# Fitting a nanobody to the strands and loops of ACP_2305

This site on ACP_2305, a UPF0235 protein from Acidobacterium capsulatum, poses a mixed chemical problem. Its strands carry both positive and negative side chains, with threonines, serines and prolines close by. A binder has to accommodate those charges and replace the hydrogen bonds to water that it displaces.

The target sequence: MIPAGLVRETPTGAVLAVRVTPRASRSSFQGVLEKEGQTMLRVALHAPPIDGRANEELLDFLARQLDLPGSSLEIIRGLQSREKLVRMTGMSVKELESLLLPLLRRFLTAQA

The starting nanobody, numbered sequentially along its chain: QVQLQESGGGLVQPGGSLRLSCAASGRTLSDYAASWFRQAPGKEREFVAVATAGSGRTFYADSVQGRFTVSRDDAKNTVYLQMNSLKPEDTAVYYCAIHPRDAIEAEDFYWGQGTQVTVSS

In silico complex, binder last:
Amino acid sequence: MIPAGLVRETPTGAVLAVRVTPRASRSSFQGVLEKEGQTMLRVALHAPPIDGRANEELLDFLARQLDLPGSSLEIIRGLQSREKLVRMTGMSVKELESLLLPLLRRFLTAQA
Amino acid sequence: QVQLQESGGGLVQPGGSLRLSCAASGRTLSDYAASWFRQAPGKEREFVAVATAGSGRTFYADSVQGRFTVSRDDAKNTVYLQMNSLKPEDTAVYYCAIHPRDAIEAEDFYWGQGTQVTVSS
């Protein structure tokens, strides 16, 4: 089961909560984090957190991992923060959760 | 208060074209994303197309990709949906919606009242 609070629905598409760690050796999923009632997908990125490079890498990485057009993803909050919200335009919460589950299964404990 | 009015719907033969308009009042559209949705009888409302605020990035549902084009005219405070190569399955009430880029809560989304498009031979 995808943890509650990781994704949420809006009329124009599902929104994913992300926590970014820049300057990593490579882009990868790092697990799920719960902090102060907020659930976030941890993503390591190679890019430094300047000039929007980490933001571009985040969107490219997510689009590749989820097999989505890059144009369907937008950071709607947290452009200058490690904690970001990303909208997948035109996608339901059910659809996004089904795409995420195989990618995150190894990080989810027995409660899945 | 933001209000949206769709127009341009009607009856058209398969293969035909229509241009829908969505005129906004009460607010300038330039900082809003603008989207089109449609709802056929007995079905849930589905996403059709979006033009994002700022950069003008567009995205389309697979079922309309290559046939429909969303655009905006900020001088007229209006968003358009050009629908070409129309098919019977495009028959629906079409709605426009606008929202700020960072909108999440339902109350941040503003909806029009809809315009009927019927594609029938």
């Amino acid at each position: 089961m995808i943890p509650a609070g990781l994704v949420r629905e809006t009329p124009t598409g599902a929104v994913l909560a992300v926590r970014v760690t820049p300057r990593a050796s490579r882009s990868s999923f790092q697990g799920v984090l719960e902090k102060e009632g907020q659930t976030m997908l941890r993503v390591a990125l190679h890019a430094p957190p300047i000039d929007g490079r980490a933001n571009e890498e985040l969107l490219d990485f997510l689009a590749r991992q989820l097999d989505l057009p890059g144009s369907s993803l937008e950071i709607i909050r947290g452009l200058q923060s490690r904690e970001k919200l990303v909208r997948m335009t035109g996608m339901s919460v059910k659809e996004l959760e089904s795409l995420l589950l195989p990618l995150l299964r190894r990080f989810l404990t027995a409660q899945a | 208060q933001v209000q949206l009015q769709e127009s341009g719907g009607g009856l058209v033969q398969p293969g035909g074209s229509l241009r829908l308009s969505c005129a906004a009042s009460g607010r300038t559209l330039s900082d809003y994303a603008a989207s089109w949705f449609r709802q056929a009888p007995g079905k849930e409302r589905e996403f059709v197309a979006v033009a994002t605020a700022g950069s003008g990035r567009t995205f389309y549902a697979d079922s309309v990709q290559g046939r429909f084009t969303v655009s905006r005219d900020d001088a007229k405070n209006t968003v358009y949906l050009q629908m070409n190569s129309l098919k019977p399955e495009d028959t629906a009430v079409y709605y426009c919606a606008i929202h700020p880029r960072d909108a999440i809560e339902a109350e941040d989304f503003y909806w029009g009242q809809g315009t009927q498009v019927t594609v029938s031979s």

All structures and binding outcomes here are computed, not measured.

At the start, the nanobody's framework residues F37, F47 and W111 rest against the target's P11, T12, T89 and G90, while CDR2 reaches P69, S72 and T89. In CDR3, R101 and E105 form salt bridges with the target's E74 and R8, and the backbone hydrogen-bonds to its R77 and R87. Every mutation below is in the nanobody and is made on the best design so far.

## CDR2, CDR3 and the strand around E74

With R101D and I104W, both in CDR3, predicted binding falls far below that of the starting design. R101 pairs with the target's E74 and I104 sits against T10, I76 and R77, but the mutant has no reliable pose. Charge repulsion and excess bulk are both plausible causes.

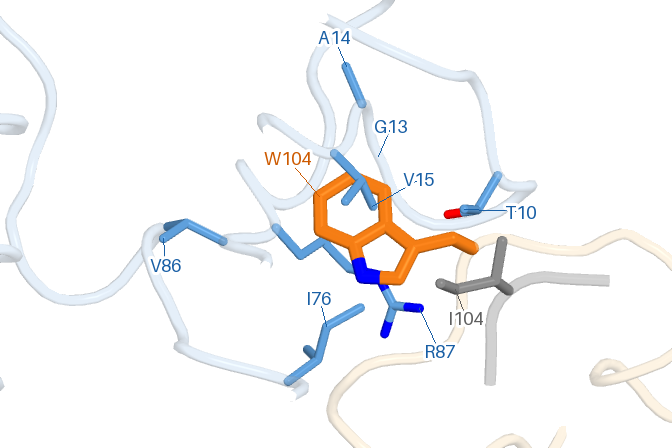
I104W overlaid on the earlier pose near the target's T10, V15 and I76, with the old side chain gray, the new one orange and target residues blue. Dashes in these pictures mark polar contacts in a single prediction; the text counts only contacts that most of the models share.

With T52R in CDR2, the modelled association improves, making this the best design so far. Threonine only grazes the target's E74. Arginine forms a salt bridge with it and hydrogen-bonds to T89 and the backbone of S71 and S72. Its reach and multiple hydrogen-bond donors probably suit this cluster of oxygens.

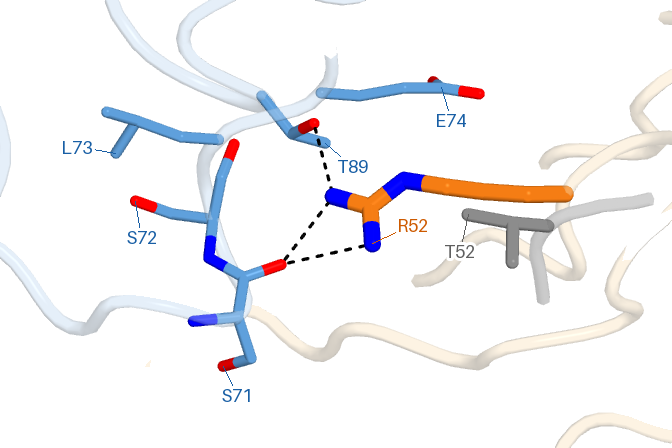
T52R beside the target's S71, S72, E74 and T89.

The variant carrying F59I in CDR2 and D102E in CDR3 is computed to bind about as well as the best design so far, and is not kept. Phenylalanine covers the target's P69, S71, S72 and T89, while isoleucine retains only T89. E102 preserves both the packing and the backbone hydrogen bond to R77. New contacts from the binder's F47 and R57 may offset the losses, which include H99's contact with the target's T12.

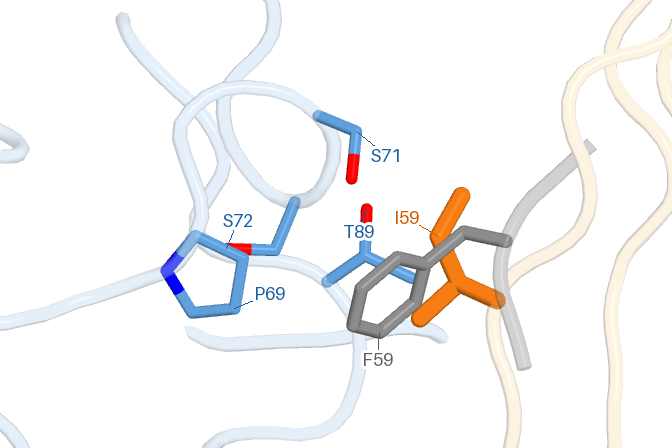
F59I with the target's P69, S71, S72 and T89.

F59N, R101S and D102Q together leave the predicted hold much looser. N59 touches only the target's T89. S101 gives up arginine's packing on E74 and its hydrogen bonds to I75 and R87, and Q102 keeps the backbone bond to R77 but no longer packs there. The interface thins in three places, so no single mutation can be blamed.

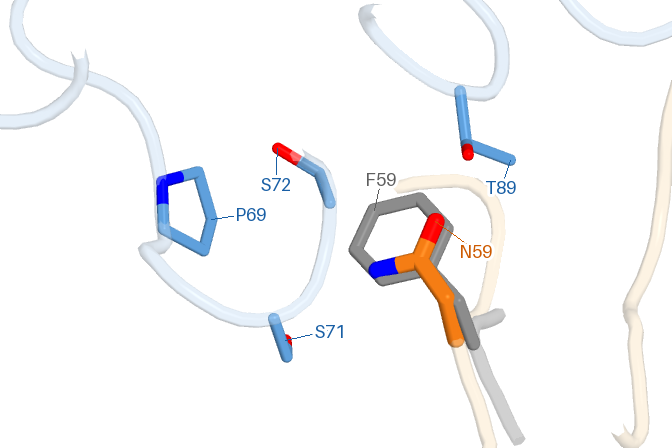
F59N with the target's P69, S71, S72 and T89.

After R101K and A103G in CDR3, modelled binding moves upward, and both are carried forward. Lysine lies against the target's E74 and I76, without arginine's hydrogen bonds, and glycine keeps alanine's backbone bond to R87. The binder's F59 and F109 each lose a contact, so the contacts do not readily explain the gain.

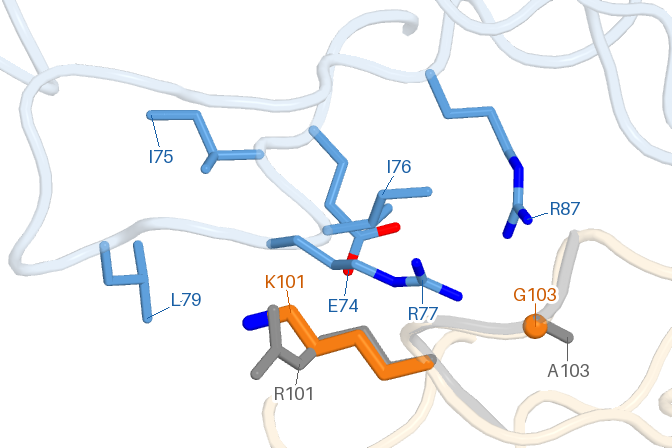
R101K and A103G near the target's E74, I76 and R87.

With R57D in CDR2 and D102Y, the computed association holds about steady, and the best design so far stays. R57 merely brushes the target's S71 and L73, and aspartate makes no lasting contact. Y102 packs on R77 and bonds to it through the backbone just as D102 does, suggesting that negative charge is optional here.

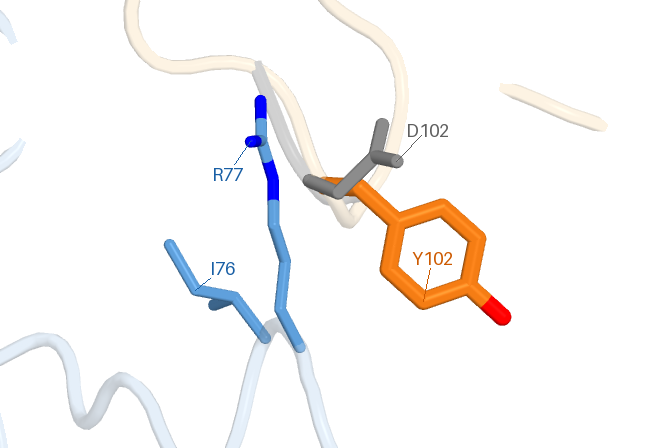
D102Y beside the target's I76 and R77.

## The T10 to T12 turn and its neighbors

The A53R, R57D and F109Y variant is predicted to bind better, and all three mutations are adopted. Neither R53 nor D57 in CDR2 touches the target steadily. In CDR3, F109 rests on the target's P11, whereas tyrosine packs on P11 and T12 and hydrogen-bonds to T10 and T12. The added hydroxyl is the likeliest contributor, though it is not tested alone. Elsewhere, the binder's F59 regains P69, while R52 loses its bond to S72, K101 leaves E74 and I104 leaves I76.

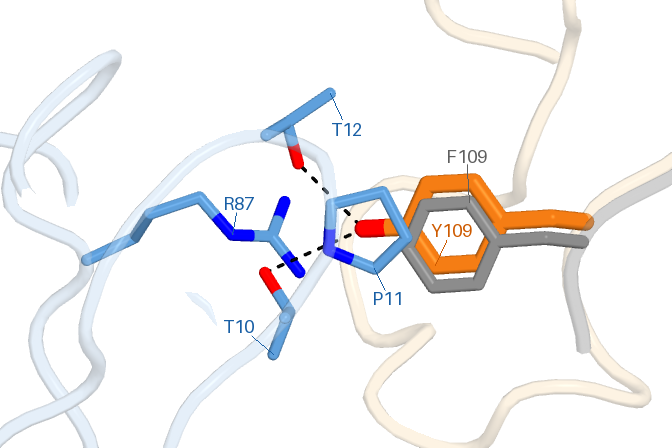
F109Y against the target's T10, P11 and T12.

I104Y and Y109E loosen the modelled hold drastically, leaving no dependable pose. I104 now fits against the target's R8, T10 and R77, where a ring may be too large. Glutamate at 109 also removes the aromatic surface covering P11 and T12.

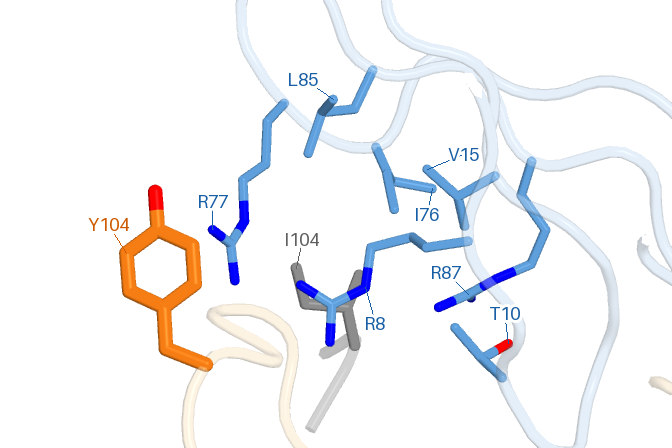
I104Y overlaid on the earlier pose among the target's R8, T10 and R77.

After R52S, G103A and Y109F, predicted binding drops steeply and the pose becomes uncertain. Serine is too short to replace arginine's bridge to the target's E74, and phenylalanine lacks the hydroxyl for T10 and T12. A103 and F109 both appear in earlier designs that dock well, which casts suspicion on R52S without isolating it.

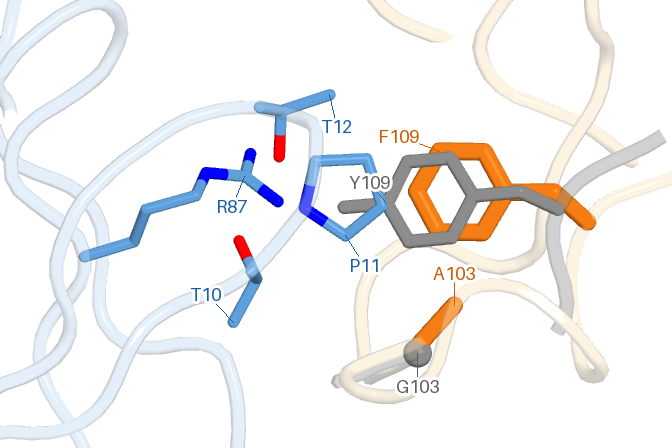
Y109F and G103A with the target's T10, P11, T12 and R87.

With R52N and H99W, the computed association deteriorates sharply, and no convincing pose emerges. Asparagine can donate hydrogen bonds but lacks the length and charge that arginine offers the target's E74. In CDR3, tryptophan may also crowd the spot where H99 meets the target's T12.

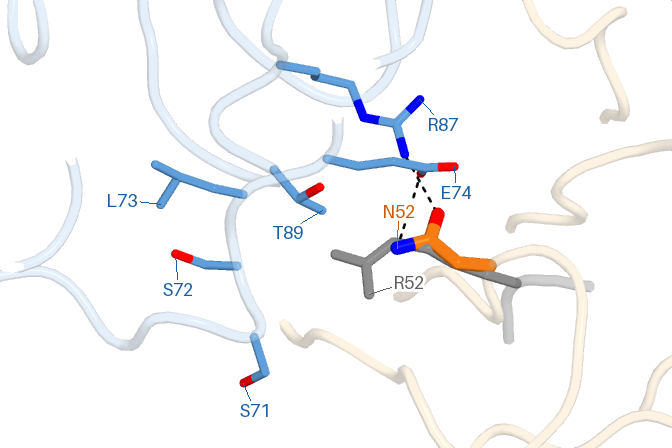
R52N near the target's S71, E74 and T89.

The H99T and Y109V variant proves far inferior in the model, which cannot place it with confidence. Both original rings lie against the target's T12, and tyrosine also supplies hydrogen bonds. Two short, branched side chains probably leave this turn poorly covered.

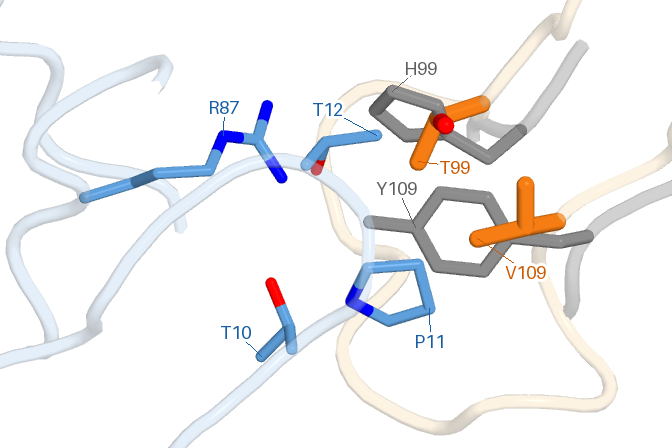
Y109V and H99T at the target's T10, P11 and T12.

## The surface from I76 to T89

D102G alone leaves the predicted hold much looser, with no trustworthy pose. D102 packs on the target's R77 and hydrogen-bonds to it through the backbone. Glycine could in principle make that bond, but it removes the packing and, next to G103, may make the loop too flexible. Since glutamate and tyrosine are tolerated in earlier designs, having a side chain seems to matter more than its charge.

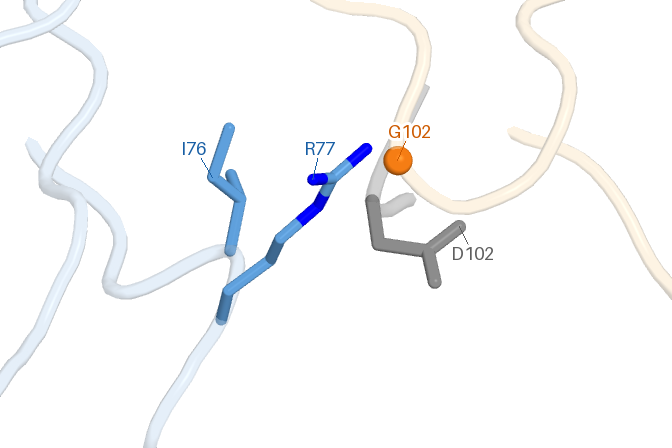
D102G overlaid on the earlier pose beside the target's I76 and R77.

After V50A in CDR2, modelled binding falls a long way. Valine and alanine both only skim the target's T89, so direct contact explains little. However, the binder's F59 loses P69 and S71, and K101 loses I76. Valine may be supporting the binding loops from beneath.

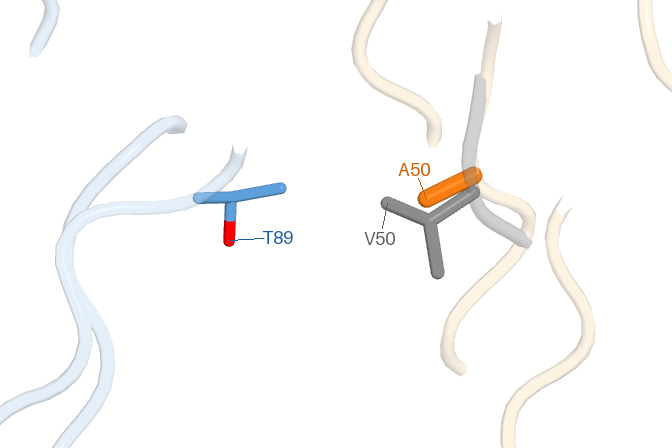
V50A next to the target's T89.

With K101D, the predicted association weakens greatly. Lysine packs on the target's I76, while aspartate makes only a backbone hydrogen bond to R87. The surroundings shift too: the binder's D102 gains a salt bridge with R77, but R52 loses its bond to S71 and sits near the like-charged R87, and F37 and F59 each shed a contact. A short acid appears to be a poor match so close to the target's E74.

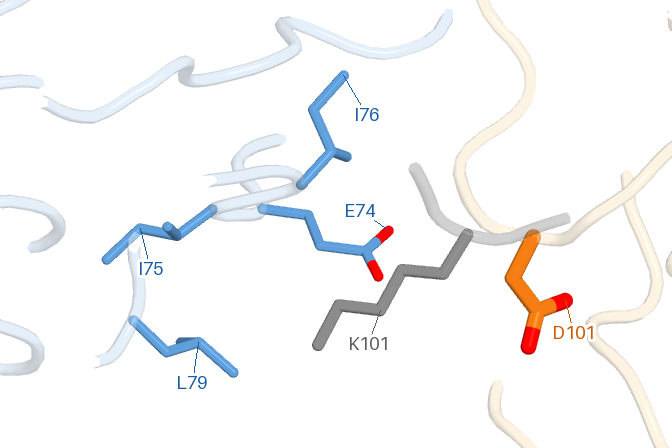
K101D near the target's E74, I75 and I76.

The K101A, D102E and I104Y variant is computed to be far inferior and finds no settled pose. Alanine removes the long chain lying on the target's I76, and tyrosine adds bulk where I104 meets R8, T10 and R77. D102E is tolerated in an earlier design, making the other two the likelier causes.

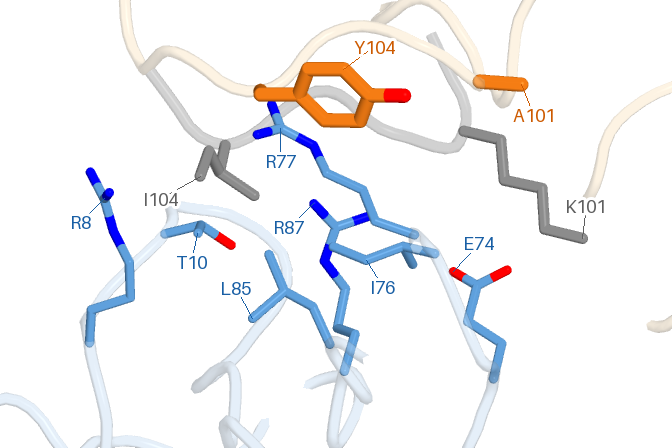
I104Y and K101A overlaid on the earlier pose near the target's T10, I76 and R77.

## The P69 patch and the arginines facing CDR3

F59L, G103A and E105D make the modelled hold far looser. Leucine keeps three of phenylalanine's partners but misses the target's P69, and A103 retains the backbone bond to R87. Aspartate, one carbon shorter than glutamate, loses the salt bridge to the target's R8, and the binder's Y109 loses its bond to T10. The broken bridge is a reasonable suspect, since a design with isoleucine at 59 gives up more packing without a penalty.

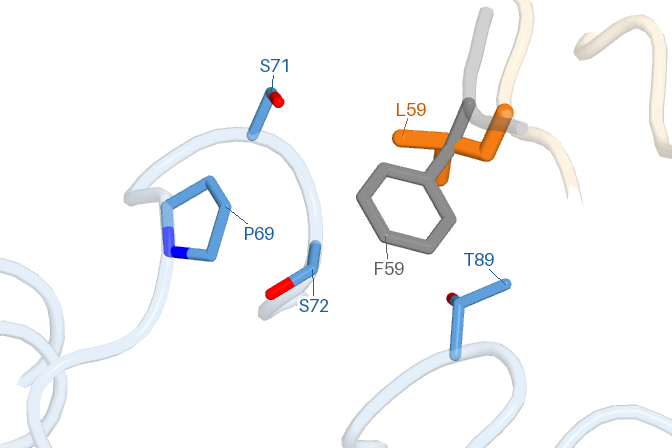
F59L with the target's P69, S71, S72 and T89.

After D102T, I104R and Y109G, predicted binding plunges, and the pose is unresolved. Threonine alters the side chain resting on the target's R77, arginine brings positive charge toward R8 and R77, and glycine strips the ring from P11 and T12. Any of these could contribute.

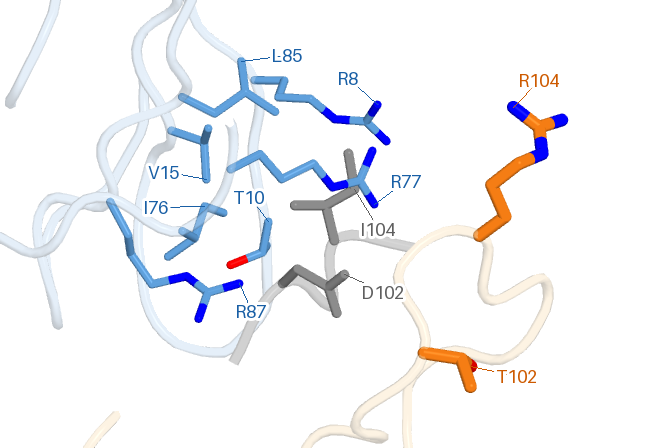
I104R and D102T overlaid on the earlier pose near the target's R8, R77 and R87.

With F59W, the computed association worsens. Tryptophan keeps all of phenylalanine's contacts with the target's P69, S71, S72 and T89 and adds a hydrogen bond to the T89 backbone. Meanwhile, the binder's F47 trades its contact with T89 for one with T12. The larger ring may displace this neighbor, but the contacts alone do not account for the decline.

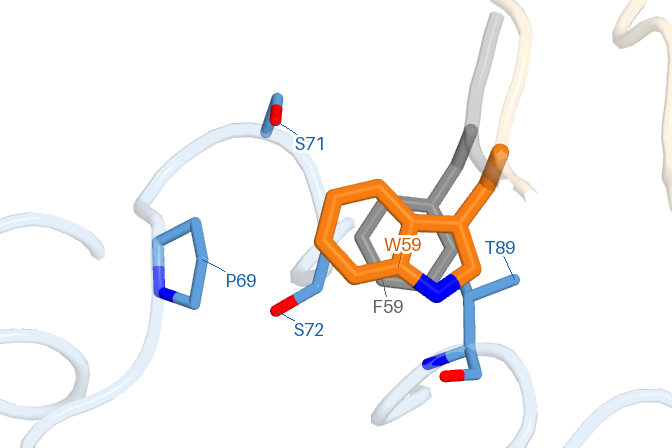
F59W with the target's P69, S71, S72 and T89.

## What the target wants

The best design overall carries T52R, A53R, R57D, R101K, A103G and F109Y. It is predicted to bind far better than the starting nanobody, with a confidently modelled interface.

Its sequence: QVQLQESGGGLVQPGGSLRLSCAASGRTLSDYAASWFRQAPGKEREFVAVARRGSGDTFYADSVQGRFTVSRDDAKNTVYLQMNSLKPEDTAVYYCAIHPKDGIEAEDYYWGQGTQVTVSS

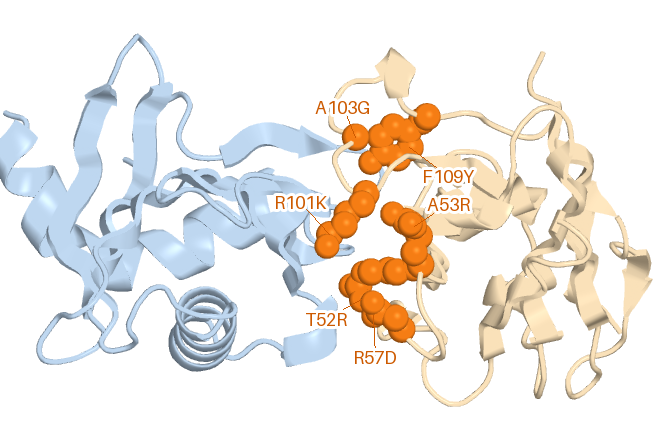
The final complex, with the target pale blue, the binder pale orange and side chains that differ from the start as orange spheres.

The predictions favor arginine at binder position 52, reaching the target's E74, T89 and S71 backbone. They favor tyrosine at 109 to cover and hydrogen-bond the T10 to T12 turn, alongside F37, H99 and W111. At 59, phenylalanine spans the patch from P69 to T89, with F47 beside it and valine worth retaining at 50.

In CDR3, the favored pattern is a long, positive side chain at 101, a side chain that packs on the target's R77 at 102, glycine at 103, compact isoleucine at 104 and glutamate at 105 to reach the target's R8. The backbone at 102 and 103 supplies hydrogen bonds to R77 and R87. Binder positions 53 and 57 contribute no steady contact.

The clearest things to avoid, each predicted to hurt on its own, are alanine at 50, tryptophan at 59, aspartate at 101 and glycine at 102. Bulky residues at 104, short polar ones in place of R52 and loss of the ring at 109 also look unfavorable, though that evidence comes only from combined mutations.